Q: The target is small ribosomal subunit protein bS16 from Atribacterota: MAVKLRLTKIGRKHAPYYRIVAIDSQKARDGKPVEILGNYSPIVNPPLWSVNFDRIQYWLSNGATMSDKVKALLKQTERPGIE

The starting binder is an antibody Fv, numbered sequentially along each chain: VH: DVQLQESGPSLVKPSQTLSLTCSVTGDTSFILSWSWIRKFPGNRLEYMGYVRNSGIAYYNPSLKSRISITRDTSKNQYYLDLNSVTTEDTATYYCANYSLDYWGQGTLVTVSA VL: DIVLTQSPATLSVTPGNSVSLSCRASQSVFEDVHWYQQKSHESPRLLIKYTNTRESGIPSRFSGSGSGTDFTLSINSVETEDFGMYFCQQVLRLPHTFGGGTKLEIK

Co-folded model of the target and the binder:
């Protein structure tokens, strides 16, 4: 199973939320995730951050790849005081 | 196969600092953050915060001016300091990993004059 | 903070019967609810993540459902080992908050 970490959109048209998910890269883009790893909302100030760093590390250590958007999001969490 | 254990005083006087240690054994190679949770009399649970192995911490805003969570990763020890305690801080204190699937046994801390 | 309200506060049941425990959130948390069991003198035990995903080793008689603001933990054919406290938790945003708990006790 080749796993990719990516963002998927949840929520409604006027209240978007995103999940960080681990997904089997061989399934359709909108397939069910193997695991939910966190969430984020661009419309909340400060943005909602509930990131499971342990499970992200687990998947990366087991060969998972990341989308560019997930990479960018995780870099934001490296700043003190965010999340 | 991960084990957590809280240690520290069971009795603290009001206005003092409550200091607890979480000691961790087992394979923690995939665990990068450690949480403190407390359970009040009456079964109310409160998430207090976490510290990442990097030292970056999150604190529940209800506690932010009074709480510090730190770590010594070379000892696999994680620390809670809660300043200026009152009797309302009487609770059972737990350490856990961030995902809350490994918990310590809990330690009861009573704040009393 | 997102408030979770659990009901009933106490639920008395004869072993072998089925029960449902309610958790309601003060605002939508999508599917981001976890459930925990805590027996006397034990630490909490994670049962279910994200509404309906059972943790490894959790018996299939435990199941979860719901979305948005209304969530349910169901226990089919309650066994004597199931008595204790049950807590829901929202994990949508920090601080992660818990419900007040439901005590499951023998009738």
């Amino acid at each position: 199973m080749a796993v990719k970490l990516r963002l998927t959109k949840i929520g409604r048209k006027h209240a978007p939320y995103y999940r960080i998910v681990a997904i089997d890269s061989q399934k359709a883009r909108d397939g069910k995730p193997v695991e939910i790893l966190g969430n984020y909302s661009p419309i909340v100030n400060p943005p909602l951050w509930s990131v499971n760093f342990d499970r992200i590390q687990y998947w990366l250590s087991n060969g998972a790849t990341m989308s560019d958007k997930v990479k960018a999001l995780l870099k934001q969490t490296e700043r003190p005081g965010i999340e | 196969d991960v084990q957590l254990q809280e240690s520290g005083p069971s009795l603290v006087k009001p206005s003092q600092t409550l200091s607890l240690t979480c000691s961790v054994t087992g394979d923690t190679s995939f665990i990068l953050s450690w949480s403190w949770i407390r359970k009040f009399p009456g079964n109310r649970l409160e998430y207090m915060g976490y510290v990442r192995n990097s030292g970056i911490a999150y604190y529940n805003p209800s506690l932010k001016s009074r709480i510090s969570i730190t770590r010594d990763t070379s000892k696999n020890q994680y620390y809670l300091d809660l300043n200026s305690v009152t009797t309302e801080d009487t609770a059972t204190y737990y350490c856990a990993n961030y995902s809350l699937d490994y918990w310590g046994q809990g330690t009861l801390v009573t704040v009393s004059a | 903070d997102i408030v979770l309200t659990q009901s009933p506060a106490t639920l008395s049941v004869t072993p072998g019967n089925s029960v449902s425990l309610s958790c309601r959130a003060s605002q939508s948390v999508f599917e981001d609810v976890h459930w925990y069991q805590q027996k006397s003198h034990e630490s909490p035990r994670l049962l279910i993540k994200y509404t309906n995903t059972r943790e490894s080793g959790i018996p299939s008689r435990f199941s979860g459902s719901g979305s948005g603001t209304d969530f349910t933990l169901s226990i089919n054919s309650v066994e004597t080992e199931d008595f204790g406290m049950y807590f829901c938790q929202q994990v949508l945003r920090l601080p992660h908050t818990f419900g007040g708990g439901t005590k499951l006790e023998i009738k």

Where do they meet?

A: The heavy chain covers the target's Val51 to Ser61 stretch and reaches its Thr77 to Glu83 tail. The light chain meets target residues including Ile10, Tyr17, Arg19, Ile36, Asn39 and Ser50. Every structure and outcome here is a computed view of the interface, not a laboratory measurement.

Q: The first trial is light-chain Asp32→Asn. The aspartate forms a salt bridge with target Arg19 and a hydrogen bond with target Asn39. Is the edit beneficial, detrimental or neutral?

A: It is predicted to be detrimental relative to the parent, meaning the best design so far. Asparagine keeps the hydrogen bond but cannot form the salt bridge, so the negative charge probably matters.

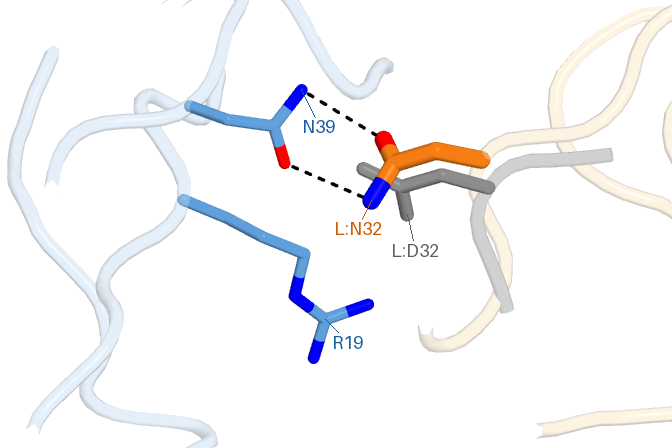
Light-chain Asp32→Asn, with the old side chain gray, the new one orange, and target Arg19 and Asn39 blue. Each close-up shows one of several predicted models, with close polar atoms joined by dashes; the text counts only contacts that most of the models share.

Q: Light-chain Leu92 rests against target Tyr17, and its backbone bonds to target Asn39. With Leu92→Trp, does the binder hold on any differently?

A: Yes, it is predicted to hold on better, and this becomes the parent. Tryptophan keeps those contacts, lies against target Ile10, Asn39 and Trp49, and adds backbone hydrogen bonds to target Trp49 and Ser50. The broad ring seems to cover this surface more fully, outweighing losses such as the bond from light-chain Asp32 to target Asn39.

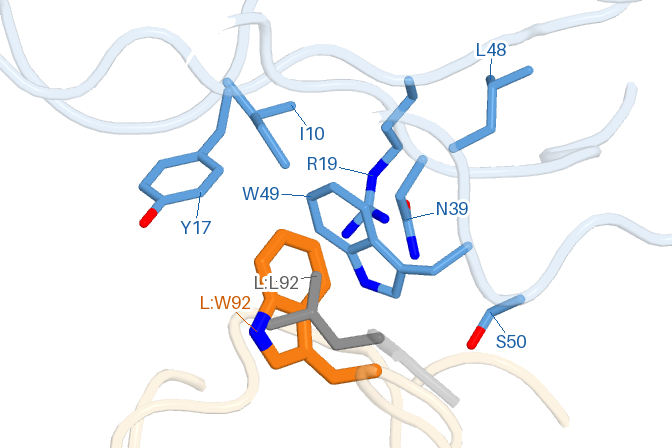
Light-chain Leu92→Trp among target Ile10, Tyr17, Asn39, Trp49 and Ser50.

Q: Heavy-chain Tyr98 sits against target Val51 and Asn52. Does Tyr98→Trp enhance binding?

A: No, predicted binding is about the same, so the parent stays. Tryptophan keeps both contacts and reaches target Ser50, while light-chain Trp92 loses its backbone bond to that serine. Gain and loss may cancel.

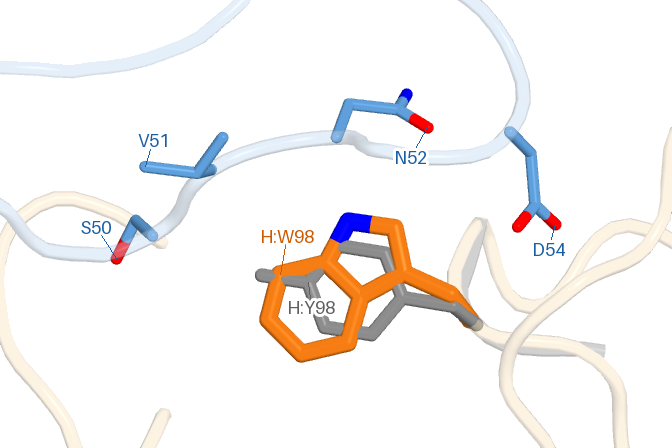
Heavy-chain Tyr98→Trp beside target Ser50, Val51 and Asn52.

Q: Heavy-chain Phe30 leans on target Tyr58 and Ser61. Does Phe30→Ile favour or disfavour binding?

A: It does neither in the prediction. Isoleucine only grazes target Asp54 and Tyr58, which suggests that the ring's packing contributes little.

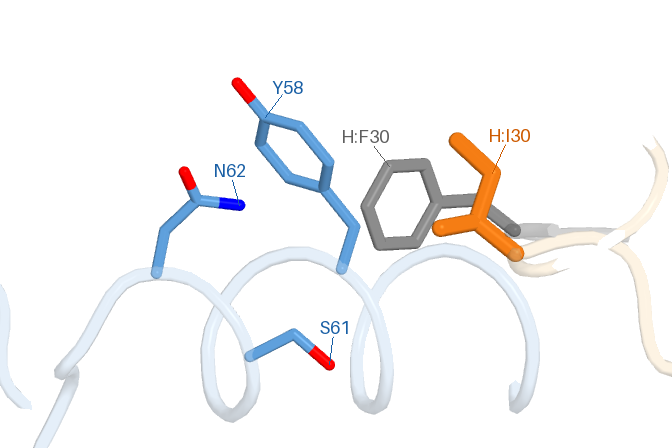
Heavy-chain Phe30→Ile near target Tyr58, Ser61 and Asn62.

Q: Heavy-chain Arg52 lies against target Phe53 and hydrogen-bonds to the backbone of target Thr77. How would Arg52→Lys change the interaction?

A: It would be expected to weaken it. Lysine retains the charge and the packing but loses the bond to target Thr77. Positive charge alone apparently cannot replace arginine's longer reach and hydrogen-bonding tip.

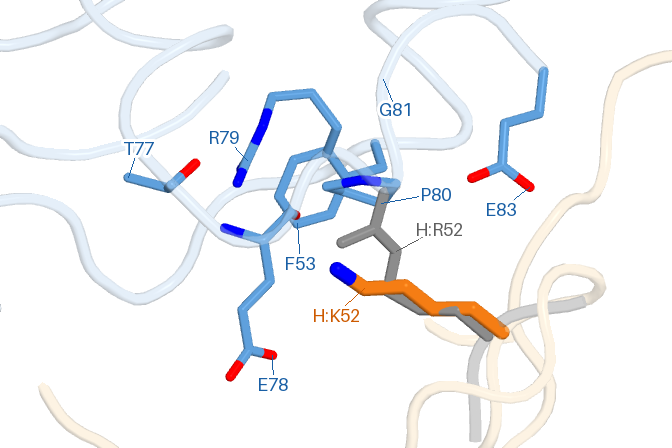
Heavy-chain Arg52→Lys with target Phe53, Thr77 and Glu83.

Q: Light-chain Tyr50 covers target Ile36. Which label suits Tyr50→Thr: beneficial, detrimental or neutral?

A: Detrimental, by the prediction. Threonine hardly reaches target Ile36, so this hydrophobic side chain probably needs a larger partner.

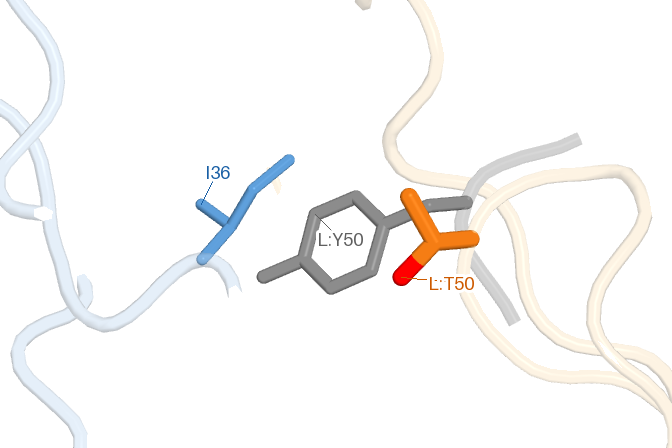
Light-chain Tyr50→Thr beside target Ile36.

Q: Light-chain Val91 bonds to target Ser50 through its backbone. Does Val91→Ser alter the binder's hold?

A: Yes, the modelled hold loosens. The backbone bond survives, so the contacts do not explain the drop. Valine may help support the shape of its own loop.

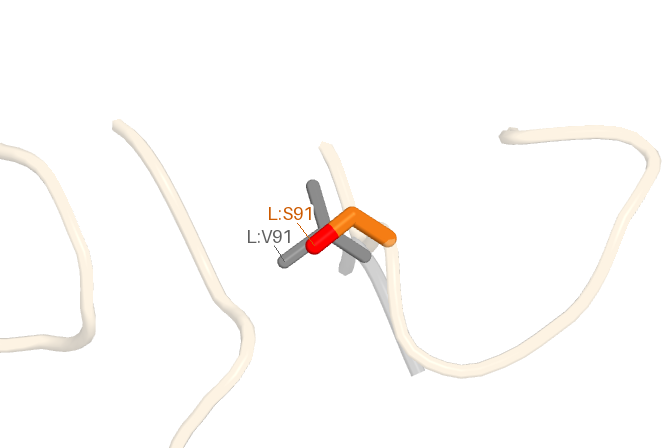
Light-chain Val91→Ser, with no target residue close enough to be drawn.

Q: Heavy-chain Ser33 makes a backbone hydrogen bond to target Asp54. Does Ser33→Ala enhance binding?

A: No, it reduces predicted binding. Alanine keeps the backbone bond, and its neighbours both gain and lose contacts, leaving no clear explanation. The serine hydroxyl may be useful beside the target's carboxylate.

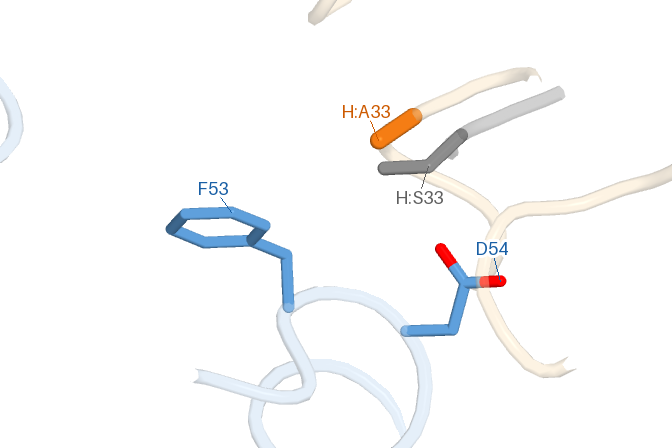
Heavy-chain Ser33→Ala next to target Phe53 and Asp54.

Q: Heavy-chain Phe30→Pro replaces the ring that meets target Tyr58 and Ser61. Is that favourable or unfavourable for binding?

A: Neither, as computed. Proline gives up that packing and just brushes target Asp54. As with isoleucine, the ring appears dispensable, though the parent keeps it.

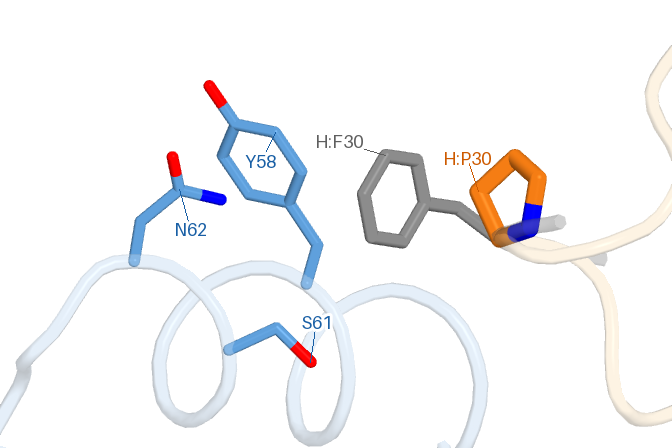
Heavy-chain Phe30→Pro with target Tyr58, Ser61 and Asn62.

Q: What would heavy-chain Arg52→Thr do to the interaction, given the arginine's contacts with target Phe53 and Thr77?

A: It is predicted to weaken it greatly. Threonine touches target Asp54 instead, the binder shifts position, and contacts with target Val51 and Ser61 disappear elsewhere. A long side chain here may help set how the heavy chain sits.

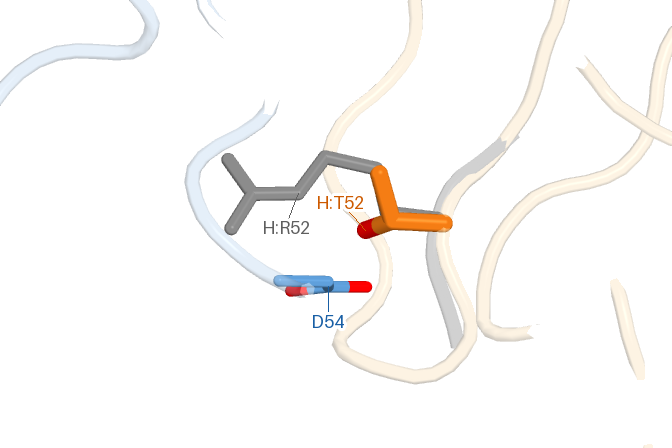
Heavy-chain Arg52→Thr near target Asp54, with the old binder laid onto the new pose.

Q: Heavy-chain Arg52→Tyr puts a ring in place of that same link to target Phe53 and Thr77. Beneficial, detrimental or neutral?

A: Neutral in the prediction, so arginine stays. Tyrosine packs against target Phe53 and Pro80, and heavy-chain Leu32 and Ser54 also meet that proline. Heavy-chain Ser33 gains a side-chain bond to target Asp54. These additions plausibly compensate for the lost bond to target Thr77.

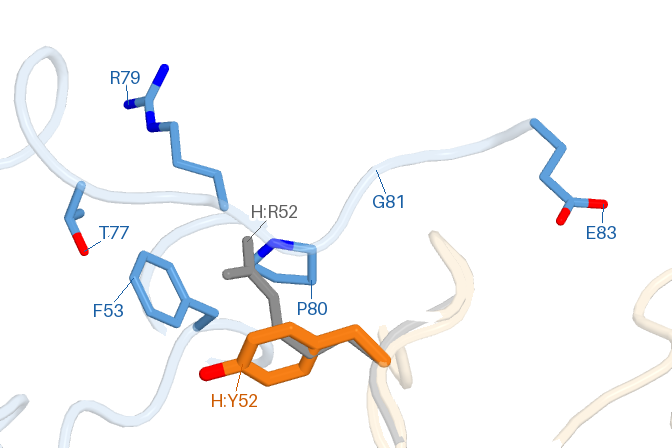
Heavy-chain Arg52→Tyr with target Phe53, Thr77 and Pro80.

Q: In the current parent, light-chain Asp32 has only its salt bridge to target Arg19. Does Asp32→Asn change the hold in this background?

A: Yes, the predicted hold is far poorer. No reliable placement of the binder emerges, so new contacts cannot be described. Together with the first trial, this suggests that the charge pairing is important.

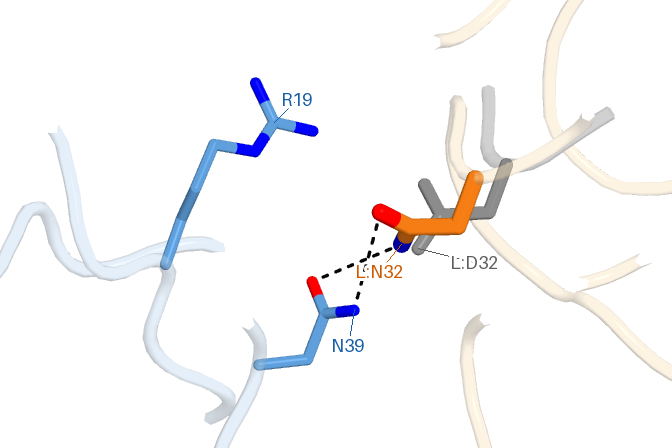
Light-chain Asp32→Asn with target Arg19 and Asn39.

Q: Heavy-chain Ser54 makes no consistent contact with the target. Does Ser54→Leu enhance binding?

A: Yes, it enhances predicted binding, and it joins light-chain Trp92 in the parent. Leucine reaches target Glu78, and heavy-chain Ser33 gains a side-chain hydrogen bond to target Asp54. Glutamate has a nonpolar stem beneath its charged tip, which may give leucine a useful surface.

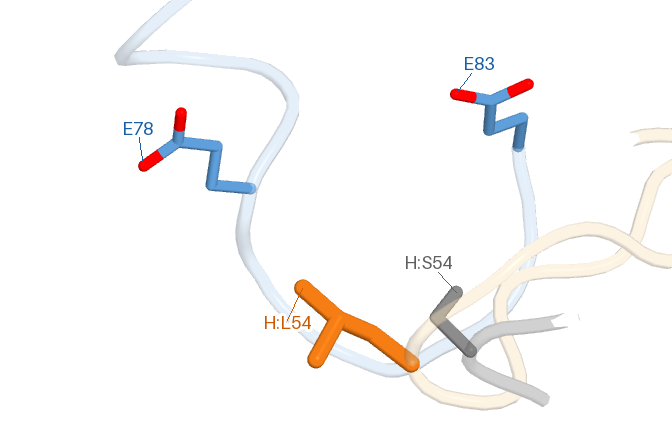
Heavy-chain Ser54→Leu near target Glu78 and Glu83.

Q: Light-chain Trp92 now touches target Ile10, Asn39 and Trp49, with backbone bonds to target Trp49 and Ser50. Does the reversion Trp92→Leu favour or disfavour binding?

A: It disfavours binding, as modelled. Leucine returns to packing against target Tyr17 and bonding to target Asn39, while the heavy chain loses contacts with target Glu78 and Pro80. Tryptophan may therefore help seat both chains.

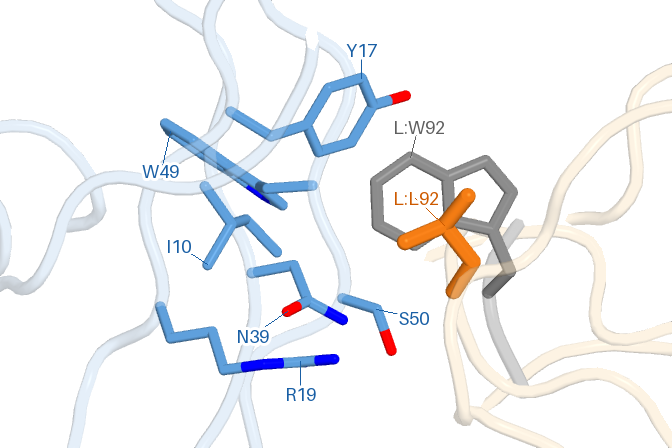
Light-chain Trp92→Leu among target Ile10, Tyr17, Asn39, Trp49 and Ser50.

Q: How would heavy-chain Tyr98→Glu affect the interaction, where the tyrosine rests on target Val51 and Asn52?

A: It would weaken it sharply, according to the prediction. Glutamate still touches target Asn52 and bonds to the backbone of target Phe53, but it leaves target Val51 and sits close to target Asp54. Repulsion between like charges probably compounds the lost packing.

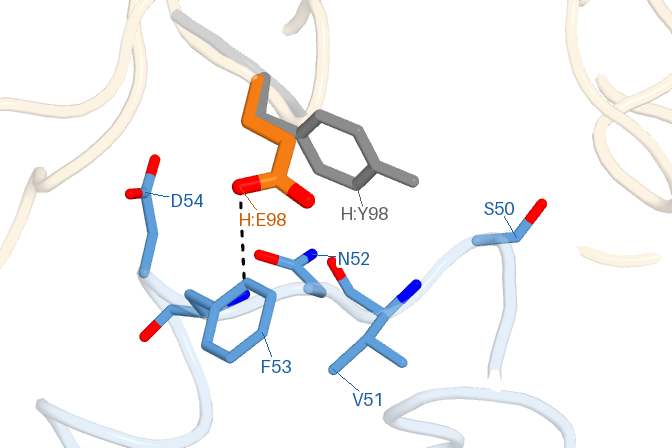
Heavy-chain Tyr98→Glu with target Val51, Asn52, Phe53 and Asp54.

Q: Heavy-chain Tyr98→His changes the ring facing target Val51 and Asn52. Would you call it beneficial, detrimental or neutral?

A: Strongly detrimental, as computed. Histidine stays against target Asn52 but trades packing on target Val51 for a hydrogen bond to its backbone. Since tryptophan is tolerated while glutamate and histidine are not, a large ring against that valine seems to be what counts.

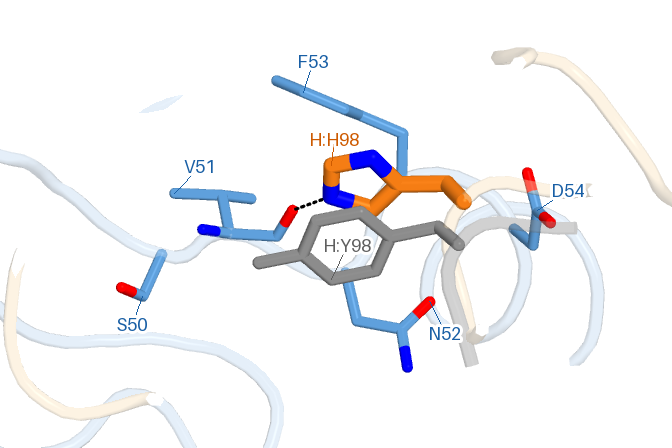
Heavy-chain Tyr98→His with target Val51, Asn52 and Asp54.

Q: Heavy-chain Ser33 now bonds to target Asp54 through both backbone and side chain. Does the binder grip differently with Ser33→Phe?

A: Yes, its predicted grip is much weaker. Phenylalanine presses on target Phe53 and Asp54 and keeps the backbone bond, but the hydroxyl bond goes, as do heavy-chain contacts with target Glu78 and Pro80. With alanine also faring worse, the site seems to suit something both small and polar.

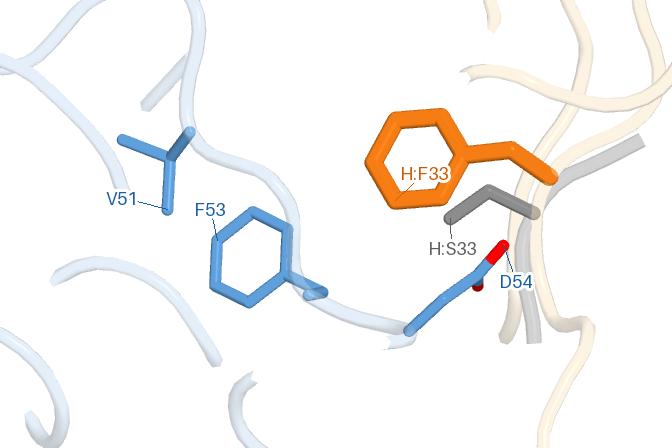
Heavy-chain Ser33→Phe beside target Val51, Phe53 and Asp54.

Q: In this parent, heavy-chain Arg52 contacts target Phe53 and Thr77 and also forms a salt bridge with target Glu83. Does Arg52→Leu improve binding?

A: No, it reduces computed binding. Leucine keeps only the contact with target Phe53, and heavy-chain Leu54 loses target Glu78. Touching the phenylalanine without also engaging the target's tail appears insufficient.

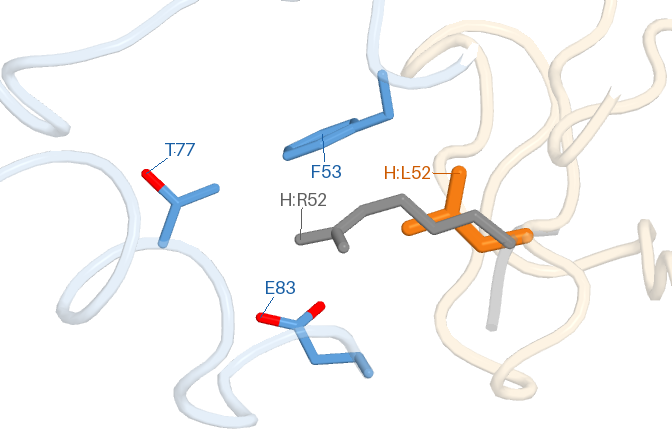
Heavy-chain Arg52→Leu with target Phe53, Thr77 and Glu83.

Q: Which design comes out best overall?

A: The one carrying light-chain Leu92→Trp + heavy-chain Ser54→Leu. It is predicted to bind far better than the start, with a confidently modelled interface.

Its sequence is: VH: DVQLQESGPSLVKPSQTLSLTCSVTGDTSFILSWSWIRKFPGNRLEYMGYVRNLGIAYYNPSLKSRISITRDTSKNQYYLDLNSVTTEDTATYYCANYSLDYWGQGTLVTVSA VL: DIVLTQSPATLSVTPGNSVSLSCRASQSVFEDVHWYQQKSHESPRLLIKYTNTRESGIPSRFSGSGSGTDFTLSINSVETEDFGMYFCQQVWRLPHTFGGGTKLEIK

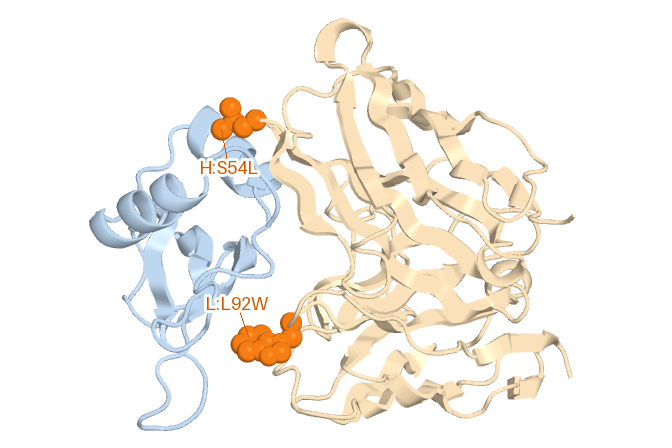
The whole final complex, with the target pale blue, the binder pale orange, and the side chains that differ from the start as orange spheres.

Q: What does this target want from a binder?

A: On the light chain, the predictions favour tryptophan at 92 against target Ile10, Asn39 and Trp49, a negative charge at 32 facing target Arg19, and tyrosine at 50 over target Ile36. They also prefer valine to serine at 91.

On the heavy chain, they favour a large aromatic at 98 against target Val51, serine at 33 beside target Asp54, and leucine at 54 against target Glu78. Heavy-chain position 52 does best when it spans target Phe53 and the tail, as arginine and tyrosine do, while heavy-chain position 30 tolerates losing its ring.

The predictions argue against neutralising light-chain Asp32, shrinking the rings at light-chain 50 and 92 or heavy-chain 98, bringing an acid close to target Asp54, adding bulk at heavy-chain 33, or letting heavy-chain 52 lose touch with the target's tail.